Nanobody side chains at the surface of the ribonuclease VapC

A binder at this site has to meet oily and charged groups side by side. The target's helices present leucines and valines among glutamates, lysine and arginine, so covering the nonpolar surface risks stripping water from a charge without giving it a partner. The target is the ribonuclease VapC from the TACK group, and the binder is a nanobody. Every structure and outcome described here is a prediction, and none rests on a binding measurement.

Target sequence: MSELYLFDASAIINLLKRGSVRTLARGATINLVVYEALNAVWKEHALLGNIDGETARRLVEVLAEVFEAMDVRSIHGLEEKVFENAVKLRLTVYDSSYVTYAAENGLTLVSDDEKLLERVRDVVNVKRSVEVLRETVAR

Starting nanobody: QVQLQESGGGLVQPGGSLRLSCAASGTTGYIIFMGWYRQAPGKERELVASISLSGRIYYAESVEGRFTISRDNVKNTLYLQMNSLKPEDTAMYYCRDIVRGSWGQGTQVTVSS

Computed backbone of the complex, before any changes:
């Protein structure tokens, strides 16, 4: 099975909220997503008080399972290209990491960040998470 | 918009059993992570048990060995089998879709001494 998609954090979270785990299975992402996800849970608990500590710990365990099922990659070896794309496209290096990895590996970038998609559609194939959804009926 | 409806609460004697159900509707996909919470009078709502789509399970220490969480992924239904009930288990029990943040309305469990 070839891996066609690279998911950023926004796409992964939205697909999880829709219960579309098959879409994420065997999909690729970069390891930055782990830090982004952990930080989001930490903010929900420590700063916003929207979830209690036990719930936060259990949610982290579930996120770890999701990432274990995905192909989590590193930008090691792409540092210069990541920086150059960040400068050229006026992106943070964080956004550039997703874009650069997808472009260098012939993957379609899946993101729900509209500003990001507008800036990068000329350099990498892009889709929103809803465009890659799989049917969930009878699953 | 996920809608959650609990059922199965009631009045039971100490040592008795109840089975709670939580039916989910209004979703087009699986619910990734669900849990049962409870709130006793004068206390904060606490996580009692949770289960992920992959079957990863958590129990609070106070209920481990007495309660069993399970789910039916086809029906998007969550269950809590509560055995060896104690007066301390008296609470309103809530189902939650933890990822979406949705709550059910709750079902009362009362264990009379």

Residues are numbered sequentially along each chain, without an antibody numbering scheme. In the starting model, the nanobody's I32 (CDR1) and V99 (CDR3) lie against target L16, while its CDR2 loop faces the helix bearing target E54, R58, E61 and E65. Framework residues join in, with Y37 hydrogen bonding to target T55 and L47 resting against target E54. Each variant makes one swap in the best design so far, initially the starting nanobody, and is compared with it.

What happens when Y becomes F at position 30, in CDR1? Predicted affinity decreases, and the swap is dropped. The tyrosine rests against R139, the target's last residue, whereas phenylalanine loses that contact and only grazes target R18 and G19. The two differ by just a hydroxyl, which suggests that a purely nonpolar ring is less suited to this polar neighborhood.

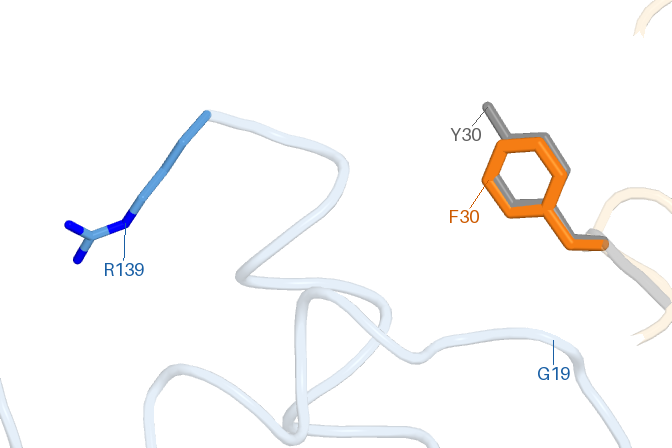
Y to F at position 30 is shown near target G19 and R139, with the old side chain in gray, the new one in orange and target residues in blue. These views use one predicted model apiece and draw its polar contacts as dashes; some don't hold up in repeat predictions, and the text doesn't count them.

How does R to Q at position 96, in CDR3, fare? It is predicted to be harmful, so arginine stays. The arginine brushes target N50, I51 and T55, while the shorter, uncharged glutamine makes no consistent contact with the target. Such light contacts offer little basis for explaining the decline.

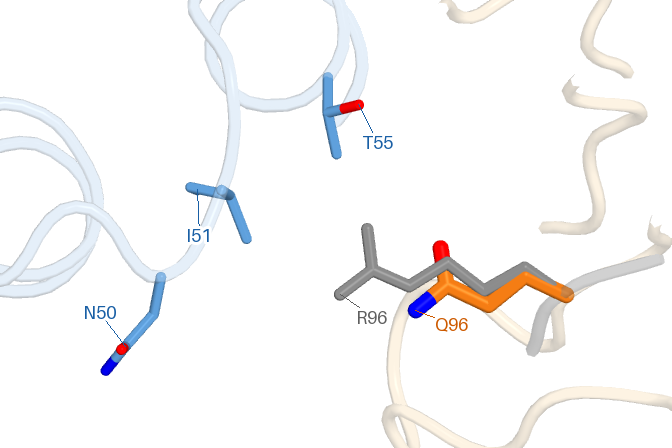
R to Q at position 96 is shown with target N50, I51 and T55.

What does G to M at position 29, in CDR1, do? This swap is expected to reduce affinity sharply and is discarded. Glycine sits lightly against target R18, G19 and T136, but with methionine the model cannot place the nanobody reliably. The loop may need the flexibility of glycine, or there may be no room for a long side chain.

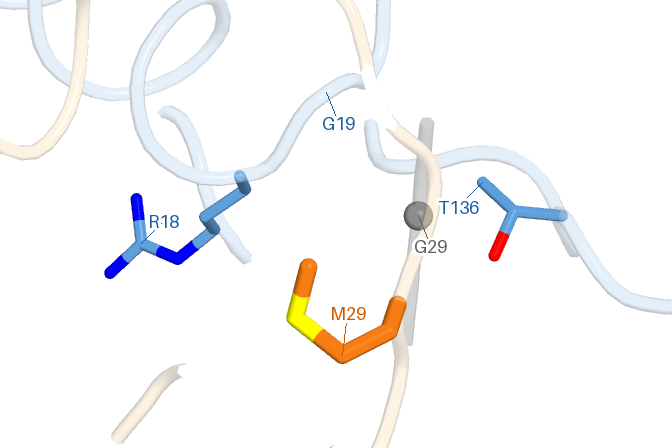
G to M at position 29 is overlaid on the earlier design's pose, beside target R18, G19 and T136.

What about R to T at position 96? The variant is less likely to bind, by the model, and is set aside. Threonine keeps none of arginine's faint contacts with target N50, I51 and T55. Elsewhere, the nanobody's R56 no longer lies against target E65, so part of the cost may arise away from the swap.

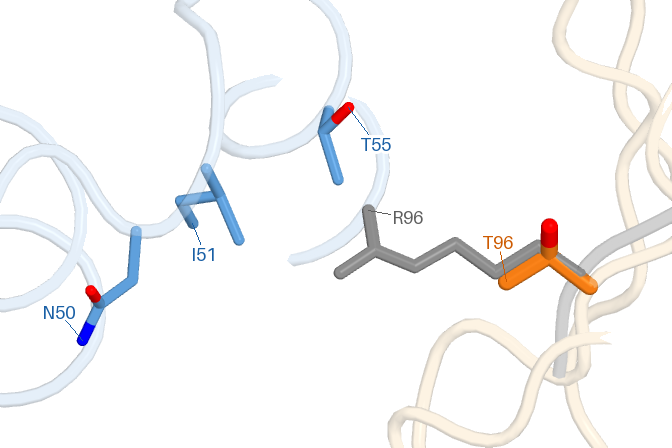
R to T at position 96 appears alongside target N50, I51 and T55.

What follows from V to Q at position 99, in CDR3? Predicted affinity decreases steeply, and valine is retained. Valine nestles against target L16 and K17, and its replacement leaves no dependable model of the complex. A compact hydrocarbon probably suits the leucine and the carbon stem of the lysine better than an amide, which is costly to remove from water.

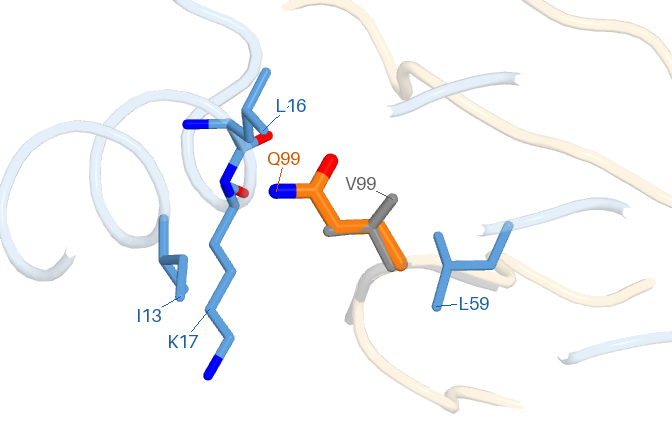
V to Q at position 99 is laid onto the earlier design's pose, with target I13, L16, K17 and L59.

How does the design respond to Y to L at position 58, in CDR2? The swap is computed to be highly unfavorable and is not kept. Tyrosine lies against target E54 and R58 and hydrogen bonds to that glutamate. With leucine, the binding arrangement becomes uncertain. Leucine has neither a flat ring to lay along charged side chains nor a hydroxyl, and either loss could matter.

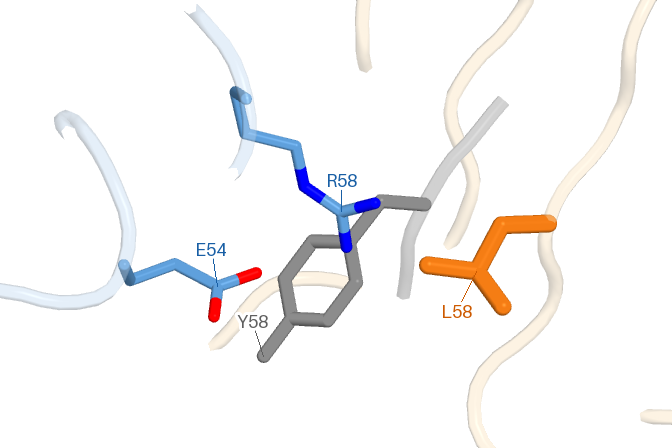
Y to L at position 58 is shown beside target E54 and R58.

What is the effect of R to S at position 96? It is predicted to be harmless but no real gain, so the starting nanobody remains the best design so far. Serine also gives up the light contacts with target N50, I51 and T55. However, the nanobody's I98 gains contact with target T55 and L59, and its R100 hydrogen bonds to the backbone of target R18, while its F33 leaves target L59. These shifts may compensate in a way not seen with glutamine or threonine. Arginine itself appears replaceable.

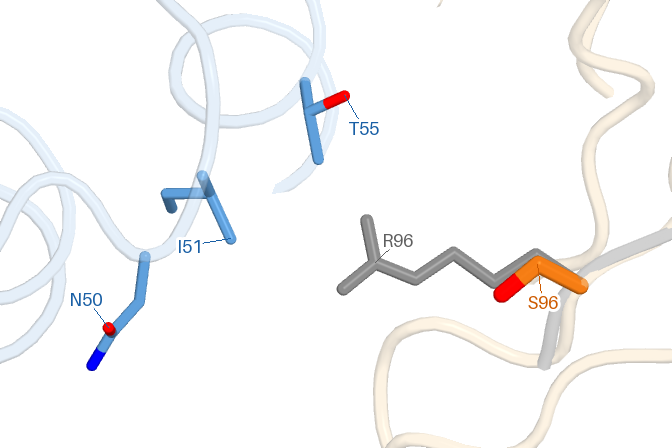
R to S at position 96 is drawn with target N50, I51 and T55.

What comes of S to A at position 52, in CDR2? The swap is expected to enhance affinity, and this variant becomes the best design so far. Serine hydrogen bonds to target E65, whereas alanine only skims target V62 and E65. Elsewhere, the nanobody's R96 gains a hydrogen bond to the backbone of target N50, and its Y58 loses the one to target E54. The contacts do not clearly explain the gain. Possibly the serine's bond does not repay the cost of shedding water, since the nanobody's S54 and R56 already engage the same glutamate.

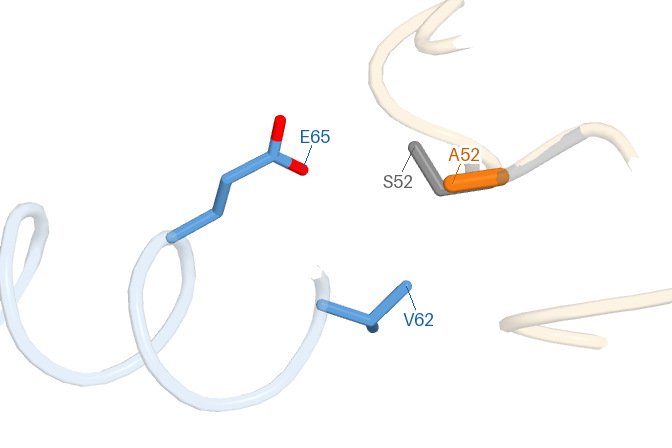
S to A at position 52 is shown near target V62 and E65.

How does R to P at position 56, also in CDR2, turn out? The variant is far less likely to bind, by the model, and is rejected. Arginine stretches along target E61 and E65 and forms a salt bridge with the latter, while the proline variant yields no trustworthy placement. Proline both removes a positive charge facing an acidic patch and constrains the backbone, and this variant cannot separate those effects.

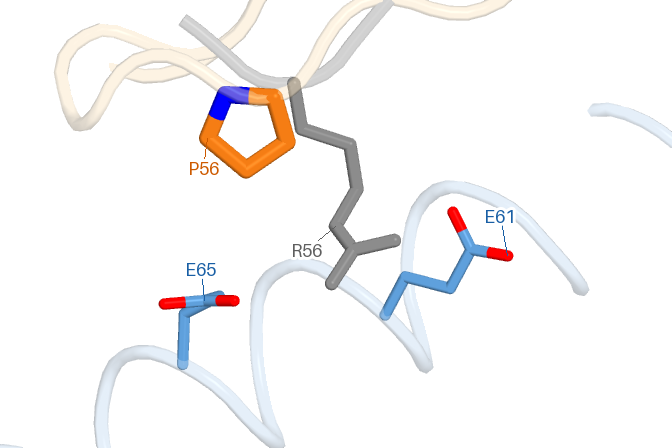
R to P at position 56 appears with target E61 and E65.

What happens with S to I at position 50, in CDR2? It is predicted to be very harmful, so serine stays. Serine makes only slight contact with target R58, yet with isoleucine the model finds no convincing way to seat the nanobody. A bulky, branched side chain may crowd that arginine or the nanobody's own neighboring residues.

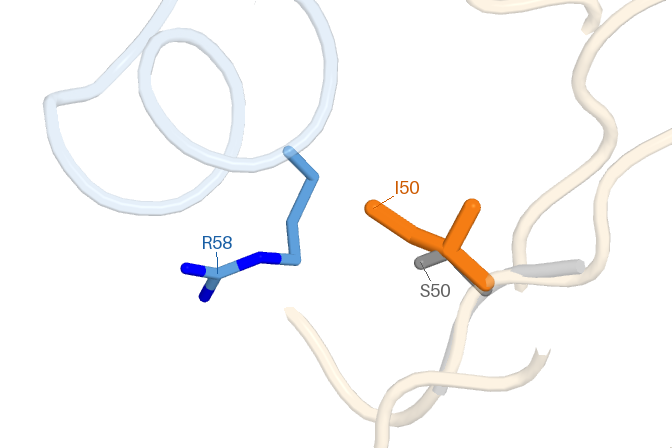
S to I at position 50 is superimposed on the earlier design's pose, next to target R58.

What does Y to D at position 30 bring? Predicted affinity increases, and the swap joins A52 in the best design so far. By this stage the tyrosine merely brushes target G19. Aspartate sits against that glycine, and the two backbones form a hydrogen bond, although the nanobody's R96 loses its bond to the backbone of target N50. A short, polar side chain may let the main chains approach in a way that neither tyrosine nor phenylalanine does.

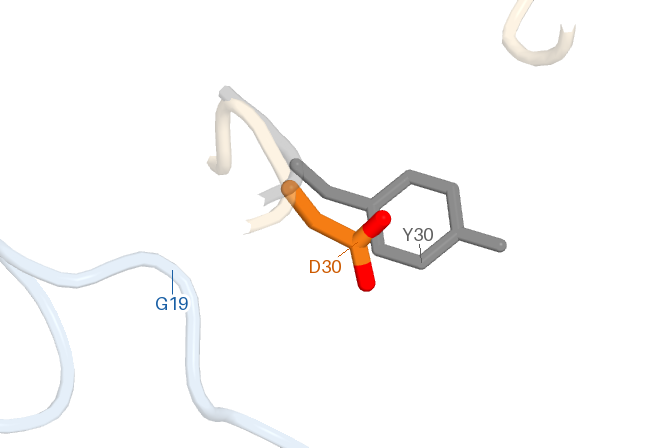
Y to D at position 30 is shown beside target G19.

What is the result of S to L at position 54, in CDR2? The swap is expected to reduce affinity greatly and is abandoned. Serine hydrogen bonds to target E65, and with leucine the model loses confidence in how the proteins meet. Leucine cannot make that bond and would put nonpolar bulk beside a charge. Unlike position 52, this one may depend on its hydroxyl, though the added size could also be responsible.

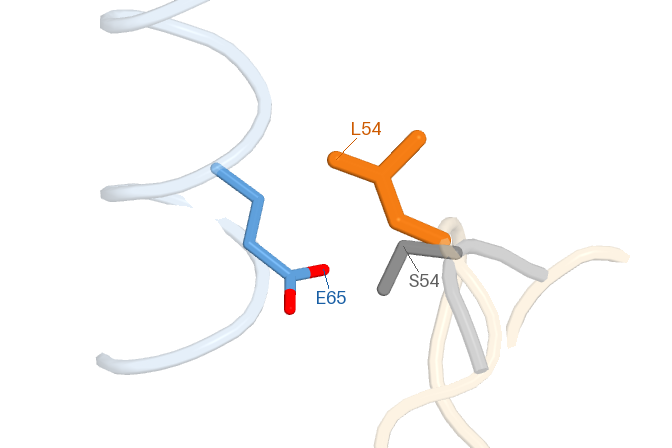
S to L at position 54 is drawn with target E65.

How does F to L at position 33, in CDR1, fare? It is computed to be favorable, so the best design so far now carries D30, L33 and A52. Phenylalanine contacts target R58, L59 and V62. Leucine keeps the arginine and valine, while the nanobody's I98 takes up target L59, and its R56 stops lying against target E65. The smaller side chain may fit this helix face more comfortably and leave room for CDR3 to settle.

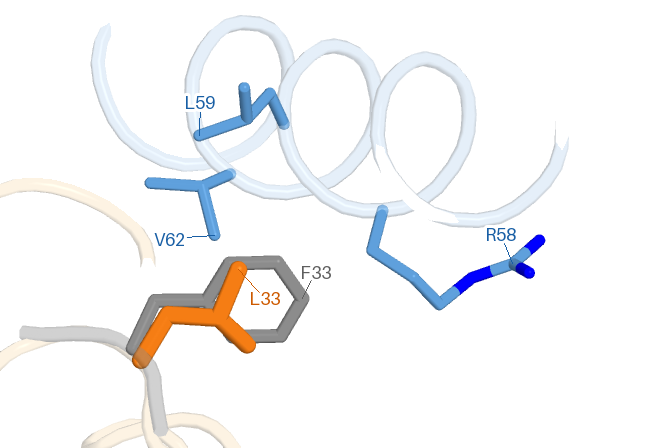
F to L at position 33 is shown against target R58, L59 and V62.

What about V to S at position 99? Predicted affinity decreases markedly, and valine again stays. Valine's close fit against target L16 and K17 gives way to faint contact with those residues and target L59. The nanobody's I32 also loses target L16, and new contacts from its L33 to target L59 and its R100 to target R18 do not make up the difference. With both a larger and a smaller polar replacement faring poorly, this spot appears to call for nonpolar surface.

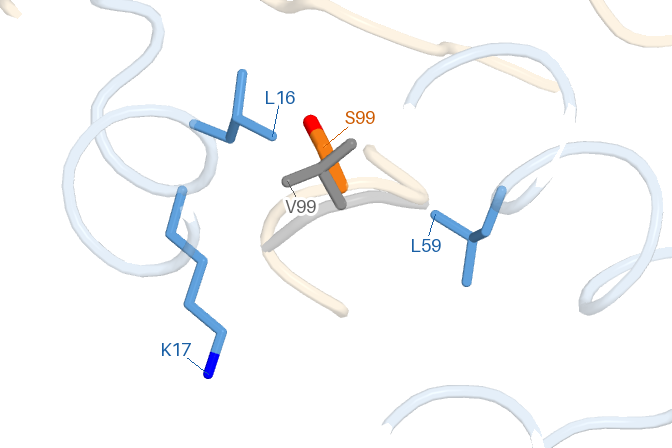
V to S at position 99 appears with target L16, K17 and L59.

What follows from D to P at position 30? The swap is predicted to be harmful, and aspartate is kept. Proline still rests against target G19, and the nanobody's L33 gains target L59, but the hydrogen bond between the backbones disappears. Proline has no backbone NH to donate and restricts the loop's shape, so the result supports the idea that this bond contributes to aspartate's advantage.

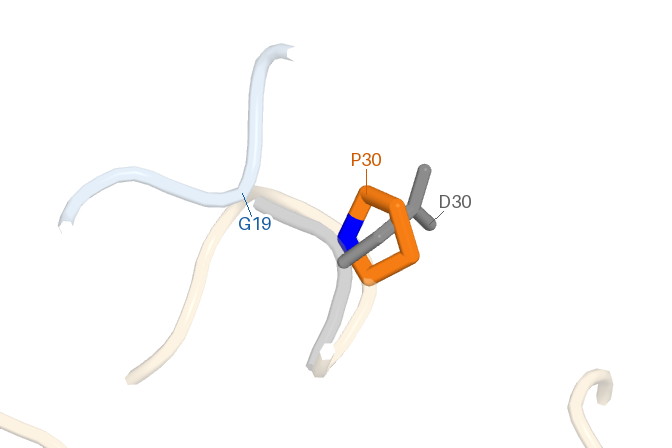
D to P at position 30 is shown next to target G19.

What does L to Y at position 53, in CDR2, do? Predicted affinity is essentially unchanged, and the swap is not carried forward. Leucine just reaches target V21, while tyrosine spreads across target V21, V62, E65 and V66. The nanobody's L33 also gains target L59, but its R100 loses a hydrogen bond to the backbone of target R18. The gains and the loss may cancel, and a broader contact surface need not mean a better design.

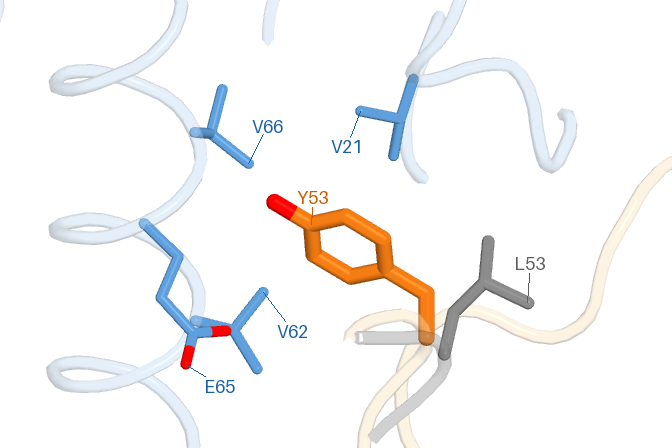
L to Y at position 53 is drawn among target V21, V62, E65 and V66.

How does the design respond to L to Y at position 33? The swap is computed to be strongly unfavorable, so leucine remains. Tyrosine keeps leucine's contacts with target R58 and V62 and adds a hydrogen bond to target E61, while the nanobody's V99 gains target V62. These contacts do not account for the decline. Since leucine outperforms both phenylalanine and tyrosine, a ring may be too bulky here, with a partly buried hydroxyl perhaps adding to the cost.

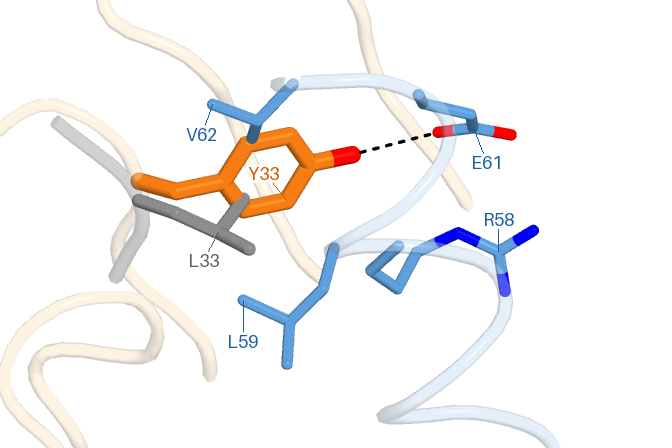
L to Y at position 33 is shown with target R58, L59, E61 and V62.

What comes of R to W at position 100, in CDR3? The variant is much less likely to bind, by the model, and is discarded. Arginine lies along target K17 and hydrogen bonds to the backbone of target K17 and R18. Tryptophan keeps the contact with the lysine but neither bond. The nanobody's I32 also loses target L16, although its L33 gains target L59. Arginine's flexible reach and multiple hydrogen bond donors probably suit this stretch of backbone better than a rigid ring does.

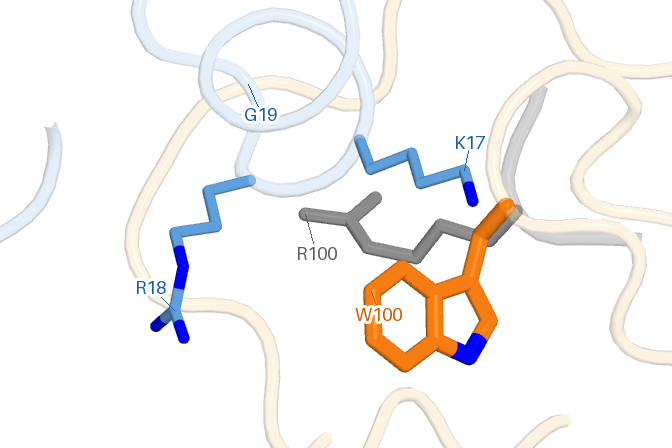
R to W at position 100 appears beside target K17, R18 and G19.

The best design overall combines S to A at position 52, Y to D at position 30 and F to L at position 33. Its predicted affinity is far higher than that of the starting nanobody, and its interface is modelled with confidence. In that model, the nanobody's Y58 again hydrogen bonds to target E54, and its R56 makes its salt bridge with target E61.

Final nanobody: QVQLQESGGGLVQPGGSLRLSCAASGTTGDIILMGWYRQAPGKERELVASIALSGRIYYAESVEGRFTISRDNVKNTLYLQMNSLKPEDTAMYYCRDIVRGSWGQGTQVTVSS

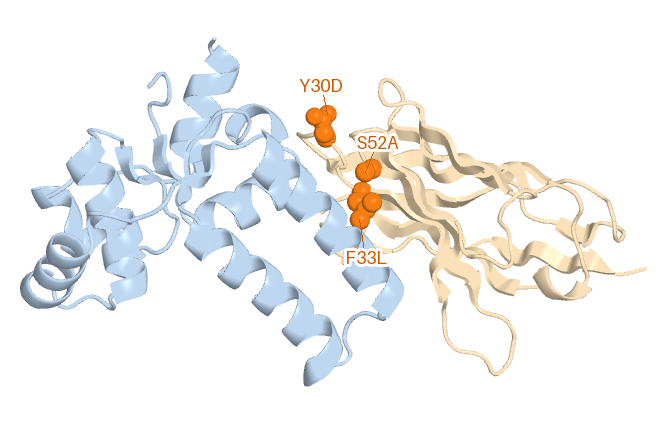
The whole final complex is shown with the target in pale blue, the nanobody in pale orange and the side chains that differ from the start as orange spheres.

For this target, the predictions favor modest aliphatic side chains over the nonpolar patches, with V99 against target L16 and K17 and L33 against target R58 and V62. The nanobody's I32 and I98 complete this cover, and its Y37 and L47 supply framework contacts, though none of these was varied. Around them, the predictions favor well-placed polar partners: Y58 for target E54, S54 for target E65, R56 for the acidic patch at target E61 and E65, and R100 for the backbone of target K17 and R18. At position 30 they favor aspartate, whose backbone pairs with that of target G19, and at position 52 alanine over serine.

The swaps to avoid, by the model, are added bulk at positions 29, 50 and 54, aromatic rings at 30, 33 and 100, polar side chains at 99, leucine at 58, and proline at 30 or 56. Position 53 tolerates tyrosine, and position 96 tolerates serine but not glutamine or threonine, with no predicted gain in either case. Overall, the predictions favor side chains whose size and polarity match the surface they face, and an extra contact or hydrogen bond alone does not guarantee an improvement.